Side-chain substitutions in an antibody Fv directed at a Paracoccus SH3 domain-containing protein

The starting design is an antibody Fv modelled against an SH3 domain-containing protein from Paracoccus, whose sequence here may represent a single domain.

Target: MWKMVVAVGIACGTGLPMSAQQLDVPVVEHEGDGQAASCGLSEVRGLKAGGDGFLAIRSGPGTTYRKIGELHNGDRVNQFSAQGDWVGIATSDGIIDQPGVCANDGPARKLTGTGLGWVHSDWLLWIAP

Starting design: VH: QVQLQESGAELVRPGASVKLSCKASGYDITYHYTNWVKQRPGQGLEWIGNILAYDDKINYNQKFKDKATLTVDKSSNTAYIQLSSPTSEDSAVYYCTRSNFRRNYWGQGTTLTVSA VL: DIQLTQSPALMSASPGEKVTMTCSASSSVAAFYWYQQKPRSSPKPWIYLASNLASGVPARFSGSGSGTSYSLTISSMEAEDAATYYCQQSDVTSATFGGGTKLELK

Predicted starting complex, target first:
């Protein structure tokens, strides 16, 4: 487990904003009407038994971005935006700052909080809206 | 790297069952839905159904439920569509796709002609 | 079943013109896509999840919308953009295509 603590001192006297995960590319939840899901539920499948046994979560959409976590077969994530073969995801234990995640009732929005990152979509099976 | 290679064009007589193939490379077909799409000459696209071999799940468009049978051979990494009792209405290009929430990959299509 | 209605069925545009086409769903949809198809070719994934360009799609294309109302926009028409565009919805266990919008070069 990789912990990253970014302490930002700001002249406004605000409390220390401890971003749980700083992404190089933000995960974006698309515009929604509050009725249809604004994300997809997916499950990690197909990781080889003889390989590393994990799917890297990265800070951006590509292998050149920092690895910030791991997923294993059977793990479930919500998937959101994509770039190429990479998808923005939230892990099941993540705590997202925005209200109504996956039921967005408004414009597209950047997500913040914990459990956000990017994974290669070849290992994700979309299982439900 | 992901590719879907479909079988070659087929010419069949009415009523002669036909089976079209879609070989996946660059991924394990077992863990992904494979979809089939029909396009008649000069017409739009129709979704036939999909299959997920991992969970033995098959979903059909009701229009095609008595026409099409979807299968997967895991050992050859190949999906199949079998069309029963073909008529001239079944003359079309048949596409296989790997679809998920974010992106779809398409085969090149197989032209089926059902001669009168 | 969710019905998708594309409008217009046929349109023309000169080079440099802004192009907008629409797709309406009979009820809110979970995942929404656009495809480009040229004659004698397979459909090409063009836009996924309403607004994300597929690999290799020029930046002049954009998609927008949610719920029941979606659009595809070309900011400045180019000759190679003449094609038929299809919308699609999916919810894992089913999918529906729109009837298509044929875009011709004027």
């Amino acid at each position: 487990m990789w912990k990253m603590v970014v302490a930002v001192g700001i002249a406004c006297g605000t409390g220390l904003p401890m971003s749980a995960q700083q992404l190089d590319v933000p995960v974006v939840e698309h515009e929604g009407d509050g009725q249809a899901a604004s994300c997809g539920l997916s499950e990690v499948r197909g990781l080889k038994a003889g390989g590393d046994g994990f799917l890297a979560i990265r800070s951006g959409p590509g292998t050149t971005y920092r690895k910030i976590g791991e997923l294993h077969n059977g793990d479930r994530v919500n998937q959101f935006s994509a770039q190429g073969d990479w998808v923005g995801i939230a892990t099941s234990d993540g705590i997202i700052d925005q209200p109504g995640v996956c039921a967005n009732d408004g414009p597209a929005r950047k997500l913040t909080g914990t459990g956000l990152g990017w994974v290669h979509s070849d290992w994700l099976l979309w299982i439900a809206p | 790297q992901v590719q879907l290679q479909e079988s070659g064009a087929e010419l069949v007589r009415p009523g002669a069952s036909v089976k079209l193939s879609c070989k996946a490379s660059g991924y394990d077909i077992t863990y992904h839905y494979t979809n089939w799409v029909k396009q008649r000459p000069g017409q739009g696209l129709e979704w036939i159904g999909n299959i997920l071999a991992y969970d033995d799940k098959i979903n059909y468009n009701q229009k095609f439920k008595d026409k099409a049978t979807l299968t997967v051979d895991k050992s050859s990494n190949t999906a199949y569509i079998q069309l029963s009792s073909p008529t001239s209405e079944d003359s079309a290009v048949y596409y296989c796709t790997r679809s998920n929430f974010r992106r779809n990959y398409w085969g090149q299509g197989t032209t089926l002609t059902v001669s009168a | 079943d969710i019905q998708l209605t594309q409008s217009p069925a046929l349109m023309s545009a000169s080079p440099g013109e802004k192009v907008t086409m629409t797709c309406s769903a009979s009820s809110s949809v979970a995942a929404f896509y656009w495809y480009q198809q040229k004659p004698r070719s397979s459909p090409k994934p063009w836009i996924y999840l309403a607004s994300n360009l597929a690999s290799g799609v020029p930046a002049r294309f954009s998609g927008s919308g949610s719920g029941t109302s979606y659009s595809l926009t070309i900011s400045s028409m180019e000759a190679e953009d003449a094609a038929t565009y299809y919308c699609q919805q999916s919810d894992v266990t089913s999918a529906t295509f729109g009837g298509g919008t044929k875009l011709e070069l004027k």

All structures and binding outcomes here are computed predictions, and none comes from an experiment. Numbering is sequential along each chain, and binder residues are marked VH or VL.

The Fv sits over a largely nonpolar stretch of target strand, Leu125 to Ala128. VH CDR-H1 and CDR-H2 meet target Leu125 and Arg45, while VH Phe101 and VL Ala31, Ser90 and Val92 gather around target Trp126. Arginines in CDR-H3 pair with target Asp85 and Asp122, and VL CDR-L1 reaches the target loop around Asp33. Each trial alters the baseline, the best design so far, which is initially this one.

Trial 1. VH p.Asp55Tyr replaces a CDR-H2 residue that forms a salt bridge with target Arg45. Under this substitution, predicted affinity holds steady, and the baseline stands. The tyrosine hydrogen-bonds to target Glu43 and rests against Leu125, which plausibly offsets the lost charge pair.

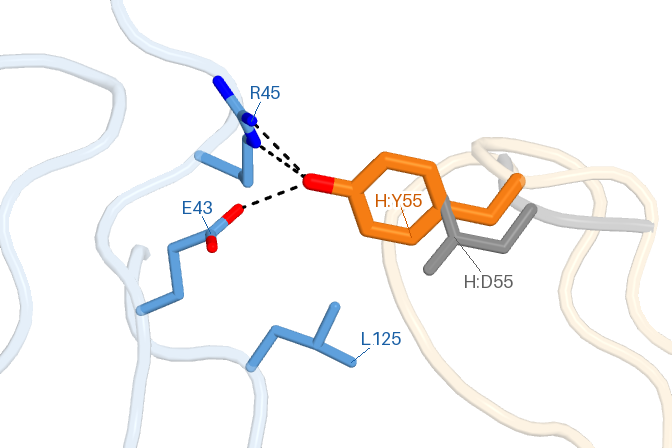
VH p.Asp55Tyr near target Glu43, Arg45 and Leu125, with the old side chain in gray, the new in orange and target residues in blue. Throughout, dashed lines are the polar contacts of just the one model drawn; the discussion ignores those that don't recur across predictions.

Trial 2. VL p.Tyr33Glu changes a CDR-L1 residue that only grazes target Trp126. Predicted binding is flat against the baseline, which is retained. The glutamate finds no stable partner on the target, and the ring's marginal contact apparently contributes little.

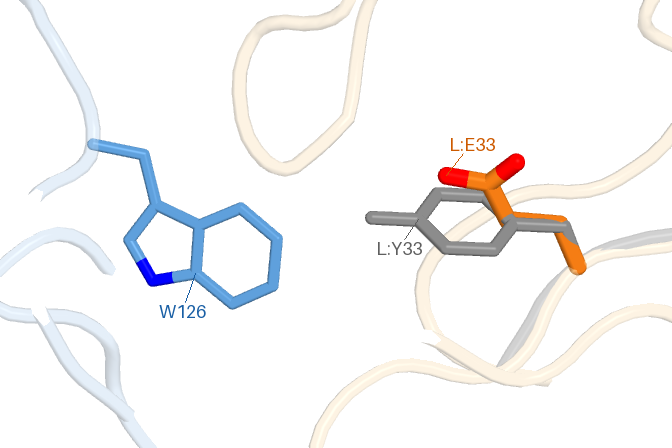
VL p.Tyr33Glu beside target Trp126.

Trial 3. VH p.Arg102Ile alters a CDR-H3 residue that lies against target Ala82 and Val87, forms a salt bridge with Asp85 and hydrogen-bonds to Ser121. In sum, the prediction is a large improvement, and the variant becomes the baseline. Isoleucine gives up both polar bonds but fits against Ala82, Val87 and Ser121. Elsewhere, VH Arg98 gains a hydrogen bond to the target Asp122 backbone, and VL Ser66 leaves target Gly32. A compact hydrocarbon probably suits this partly nonpolar patch better than a flexible, charged chain that is costly to strip of water.

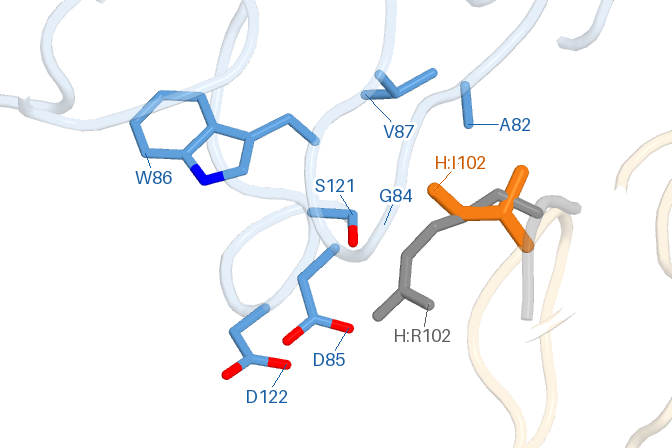
VH p.Arg102Ile among target residues including Ala82, Asp85, Val87 and Ser121.

Trial 4. VH p.Phe101Thr replaces the neighbouring CDR-H3 ring, which touches target Cys39, Gly40, Gln79 and Trp126. For predicted binding, the substitution is harmful, and it is dropped. Threonine contacts Gln79, Leu124 and Trp126 and bonds to Gln79 through its backbone, but does not reach Cys39 or Gly40. VH His32 gains contact with target Asp122, while VH Arg98 loses its backbone bond there. The small polar side chain probably cannot replace the ring's broad nonpolar surface.

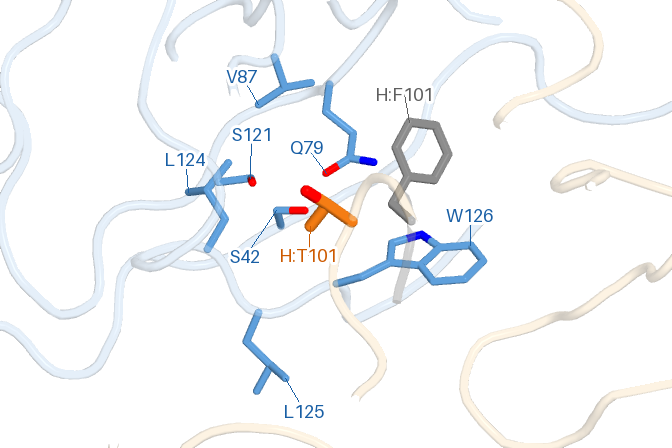
VH p.Phe101Thr with target residues including Gln79, Leu124 and Trp126.

Trial 5. VH p.Leu52Ile rearranges the branching of a CDR-H2 side chain that rests on target Leu125. The verdict on this variant is a predicted equivalent binder, so the baseline is unchanged. Isoleucine keeps the Leu125 contact, as might be expected of an isomer with the same volume and nonpolar character.

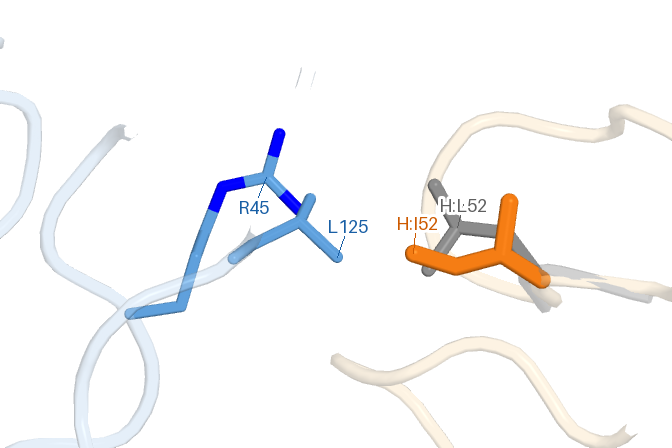
VH p.Leu52Ile beside target Arg45 and Leu125.

Trial 6. VH p.Tyr105Gln changes a CDR-H3 residue that, in the current baseline, hydrogen-bonds to target Asp122. In terms of binding, the variant is predicted to be on par with the baseline and is not adopted. Glutamine makes no lasting target contact, and VH Arg98 loses its bond to the Asp122 backbone. These bonds may be worth little because water can satisfy the same groups.

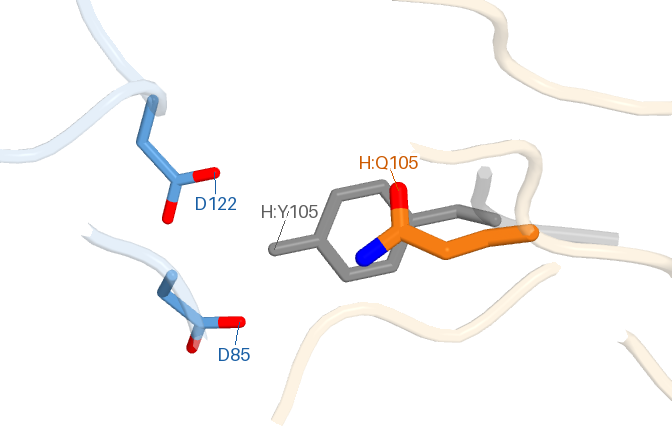
VH p.Tyr105Gln near target Asp85 and Asp122.

Trial 7. VH p.His32Val replaces a CDR-H1 residue lying against target Trp123. Under this substitution, modelled affinity stays level, and the histidine is kept. Valine has no consistent target contact. The VH Arg98 bond to the target Asp122 backbone also lapses, as do the contacts of VH Phe101 with target Cys39 and VL Val92 with target Ala128. All appear to be peripheral.

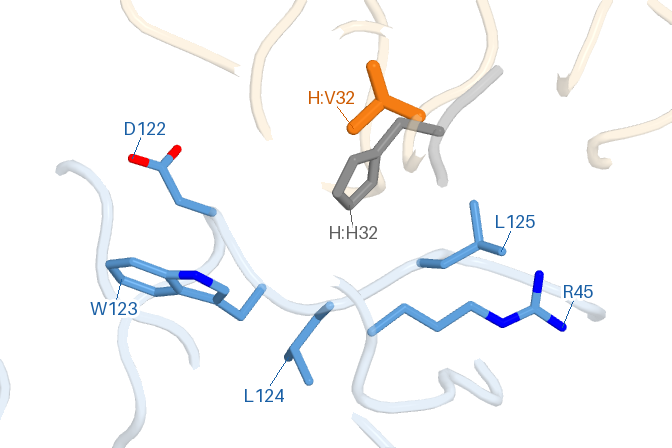
VH p.His32Val with target Arg45 and Asp122 through Leu125.

Trial 8. VH p.Arg98Phe changes a residue at the base of CDR-H3 that holds target Asp122 by a salt bridge and a hydrogen bond to its backbone. Computed binding is about even with the baseline, which stays. Phenylalanine does not settle against the target, and VH Phe101 loses target Cys39. The charge pair may repay little more than the cost of desolvating it.

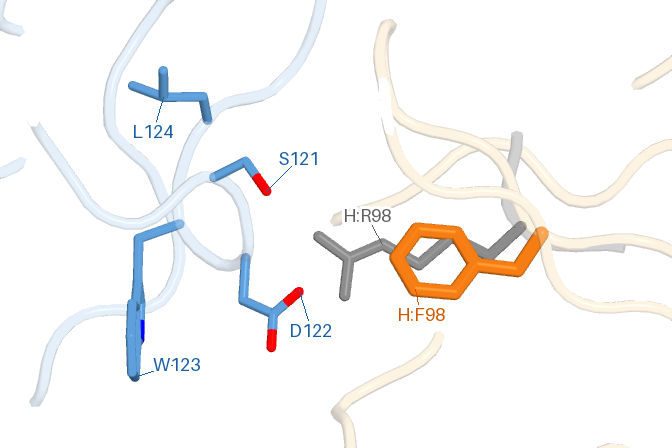
VH p.Arg98Phe near target Ser121, Asp122, Trp123 and Leu124.

Trial 9. VL p.Val92Met lengthens a CDR-L3 side chain that lies along target Trp126, Ile127 and Ala128. The prediction amounts to a neutral change, and it is not carried forward. Methionine keeps these contacts and extends to Pro129, while VH Arg98 loses its salt bridge to target Asp122 and VH Phe101 leaves target Cys39. This end of the strand seems to accept either nonpolar shape.

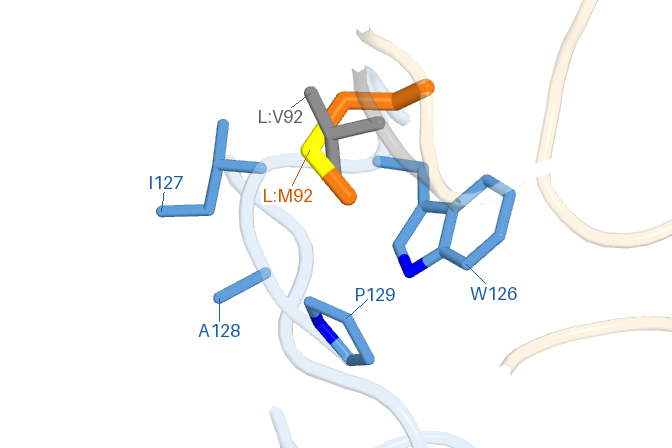
VL p.Val92Met along target Trp126, Ile127, Ala128 and Pro129.

Trial 10. VH p.Tyr105Phe removes the hydroxyl from the tyrosine that hydrogen-bonds to target Asp122. For predicted binding, this is inconsequential, and the baseline holds. The ring has no persistent target contact, VH Arg98 loses its bond to the Asp122 backbone, and VL Ser66 regains target Gly32. Together with the glutamine variant, this suggests that the tyrosine's bond is dispensable.

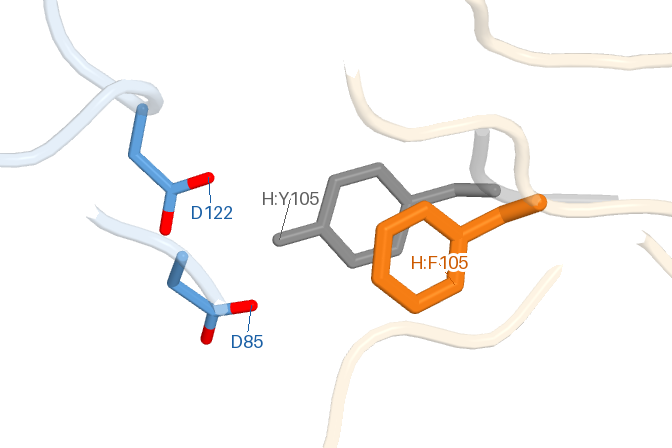
VH p.Tyr105Phe near target Asp85 and Asp122.

Trial 11. VH p.Leu52Phe puts an aromatic ring where leucine meets target Leu125. The predicted verdict is a severely impaired binder, and the variant is discarded. Phenylalanine still touches Leu125, but VH Asp55 loses its salt bridge to target Arg45 and VL Val92 loses target Ala128. Since giving up that bridge is tolerated in trial 1, the likelier cause is a ring too bulky for the available space.

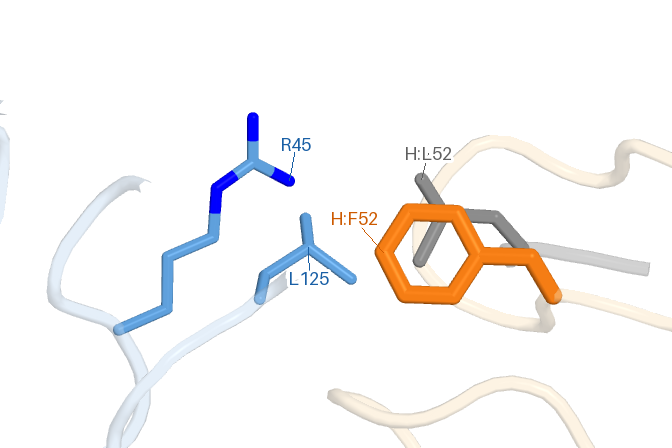
VH p.Leu52Phe beside target Arg45 and Leu125.

Trial 12. VH p.Leu52Trp places an indole at the same point of contact with target Leu125. As a binder, the variant is predicted to be far inferior to the baseline, so leucine remains. Tryptophan retains the Leu125 contact, and only the VH Arg98 bond to the target Asp122 backbone disappears. The contacts do not explain so large a fall, though crowding would fit both aromatic variants.

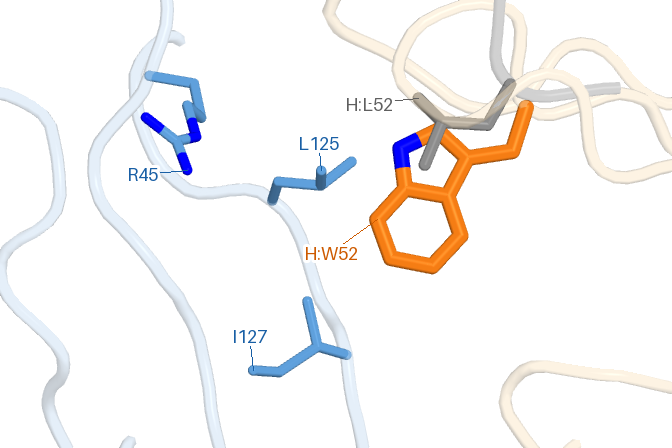
VH p.Leu52Trp with target Arg45, Leu125 and Ile127.

Trial 13. VH p.Arg103His replaces a CDR-H3 residue that forms a salt bridge with target Asp85. Under this substitution, predicted affinity goes up, and the variant becomes the baseline, retaining VH Ile102. Histidine itself has no steady hold on the target. However, VH Tyr105 now hydrogen-bonds to target Asp85, VH His32 meets target Asp122 and VL Ser66 meets target Gly32, while VH Arg98 loses its bond to the Asp122 backbone. A shorter, mostly uncharged side chain may let the loop settle better, although these shifts do not establish a cause.

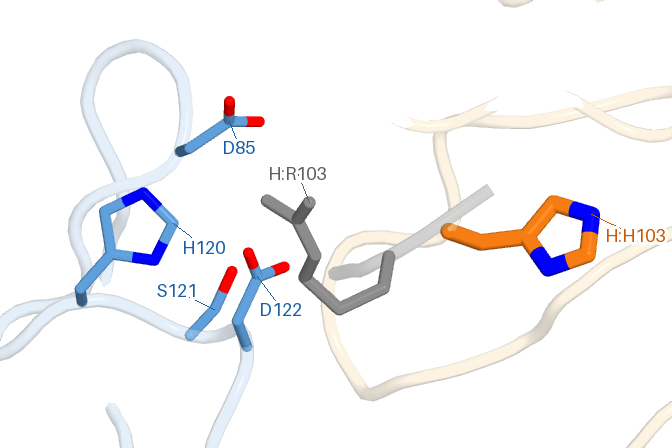
VH p.Arg103His near target Asp85, His120, Ser121 and Asp122.

Trial 14. VH p.Tyr54Val shortens a CDR-H2 side chain that leans on target Arg45. Predicted binding is essentially level with the new baseline, which is kept. Valine only brushes Arg45, suggesting that the ring's contact with this flexible residue adds little.

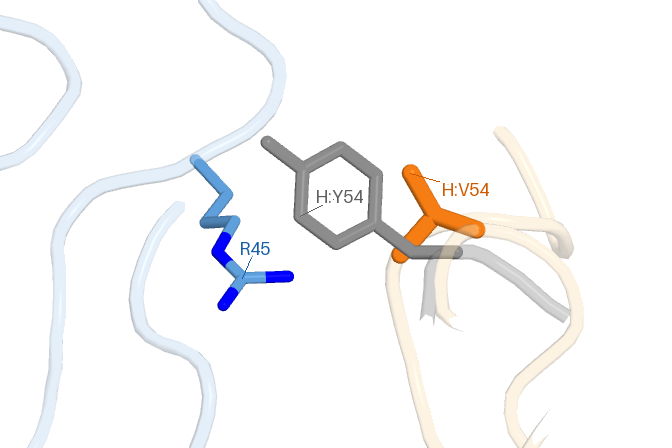
VH p.Tyr54Val beside target Arg45.

Trial 15. VL p.Ser28Phe replaces a CDR-L1 residue that hydrogen-bonds to target Asp33 and touches Ala36. The predicted result is a setback, and the serine stays. Phenylalanine lies against Gln35 and Ala36 but cannot supply the bond to Asp33, and VL Ser66 loses target Gly32. This acidic loop probably favors a small hydrogen-bond donor over a bulky hydrophobe.

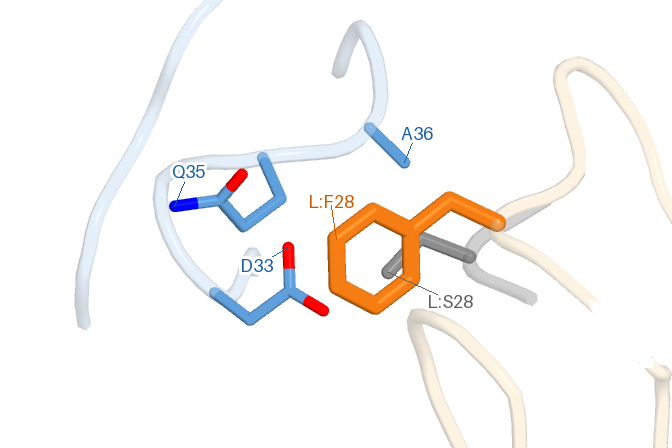
VL p.Ser28Phe with target Asp33, Gln35 and Ala36.

Trial 16. VH p.Leu52Val trims a carbon from the side chain resting on target Leu125. For predicted binding, the substitution is beneficial, and it is adopted. Valine makes only slight contact with Leu125, but CDR-H1 gains hydrogen bonds: the VH Tyr31 backbone and VH His32 to target Arg45, and VH Tyr33 to the target Trp126 backbone. VH His32 gives up its bond to the target Asp122 backbone, VH Asp55 its bridge to Arg45, and VH Phe101 its contact with target Cys39. Less bulk may let the neighbouring loop seat more closely, consistent with isoleucine being neutral and both aromatics costly.

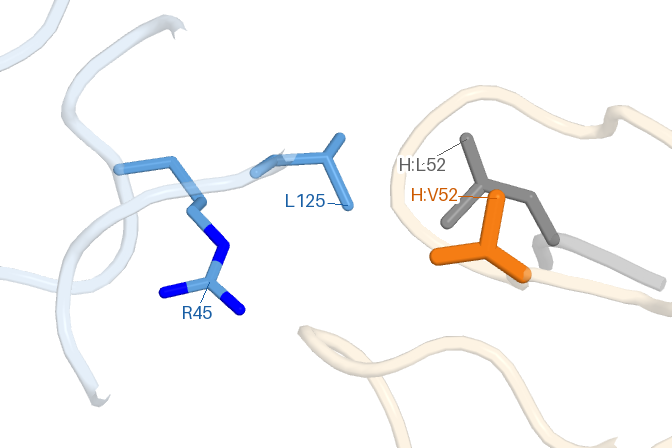
VH p.Leu52Val beside target Arg45 and Leu125.

The best design overall carries VH p.Leu52Val, p.Arg102Ile and p.Arg103His, with VL unchanged. It is predicted to bind far better than the starting design, and its interface is modelled with confidence. In this complex, VH His103 does engage the target, hydrogen-bonding to Asp85 and the Gly84 backbone.

Final design: VH: QVQLQESGAELVRPGASVKLSCKASGYDITYHYTNWVKQRPGQGLEWIGNIVAYDDKINYNQKFKDKATLTVDKSSNTAYIQLSSPTSEDSAVYYCTRSNFIHNYWGQGTTLTVSA VL: DIQLTQSPALMSASPGEKVTMTCSASSSVAAFYWYQQKPRSSPKPWIYLASNLASGVPARFSGSGSGTSYSLTISSMEAEDAATYYCQQSDVTSATFGGGTKLELK

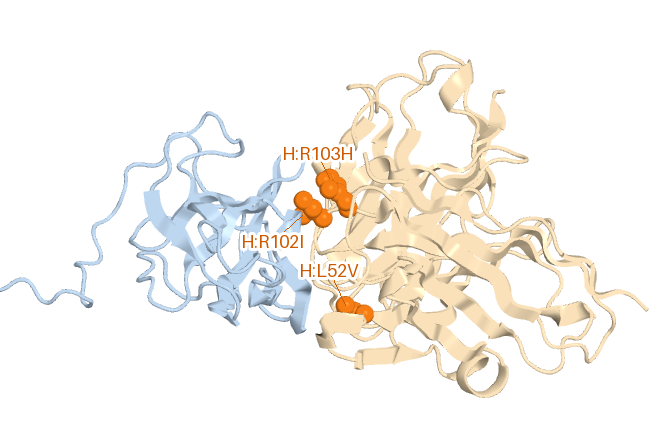
The whole final complex, with the target in pale blue, the binder in pale orange and side chains that differ from the start as orange spheres.

The predictions favor a binder that fits this target's nonpolar surfaces without crowding them. They favor a compact hydrophobe such as isoleucine at VH 102, against target Ala82 and Val87, and phenylalanine over threonine at VH 101, against Gln79 and Trp126. VH 52, facing target Leu125, does best with a small aliphatic side chain, leaving VH Tyr33 to contact the strand. VL 92 accepts valine or methionine along target Trp126 to Ala128. Among the polar positions, histidine is preferred to arginine at VH 103 near target Asp85, and a small donor is favored at VL 28 for target Asp33.

Salt bridges to target Arg45, Asp85 and Asp122 each appear expendable, and VH 32, 54, 55, 98 and 105 and VL 33 tolerate the single substitutions tried. The predictions argue against aromatic bulk at VH 52 or VL 28, against trading the VH 101 ring for a small polar group, and against keeping arginine at VH 102 or 103 merely to match the target's negative charge.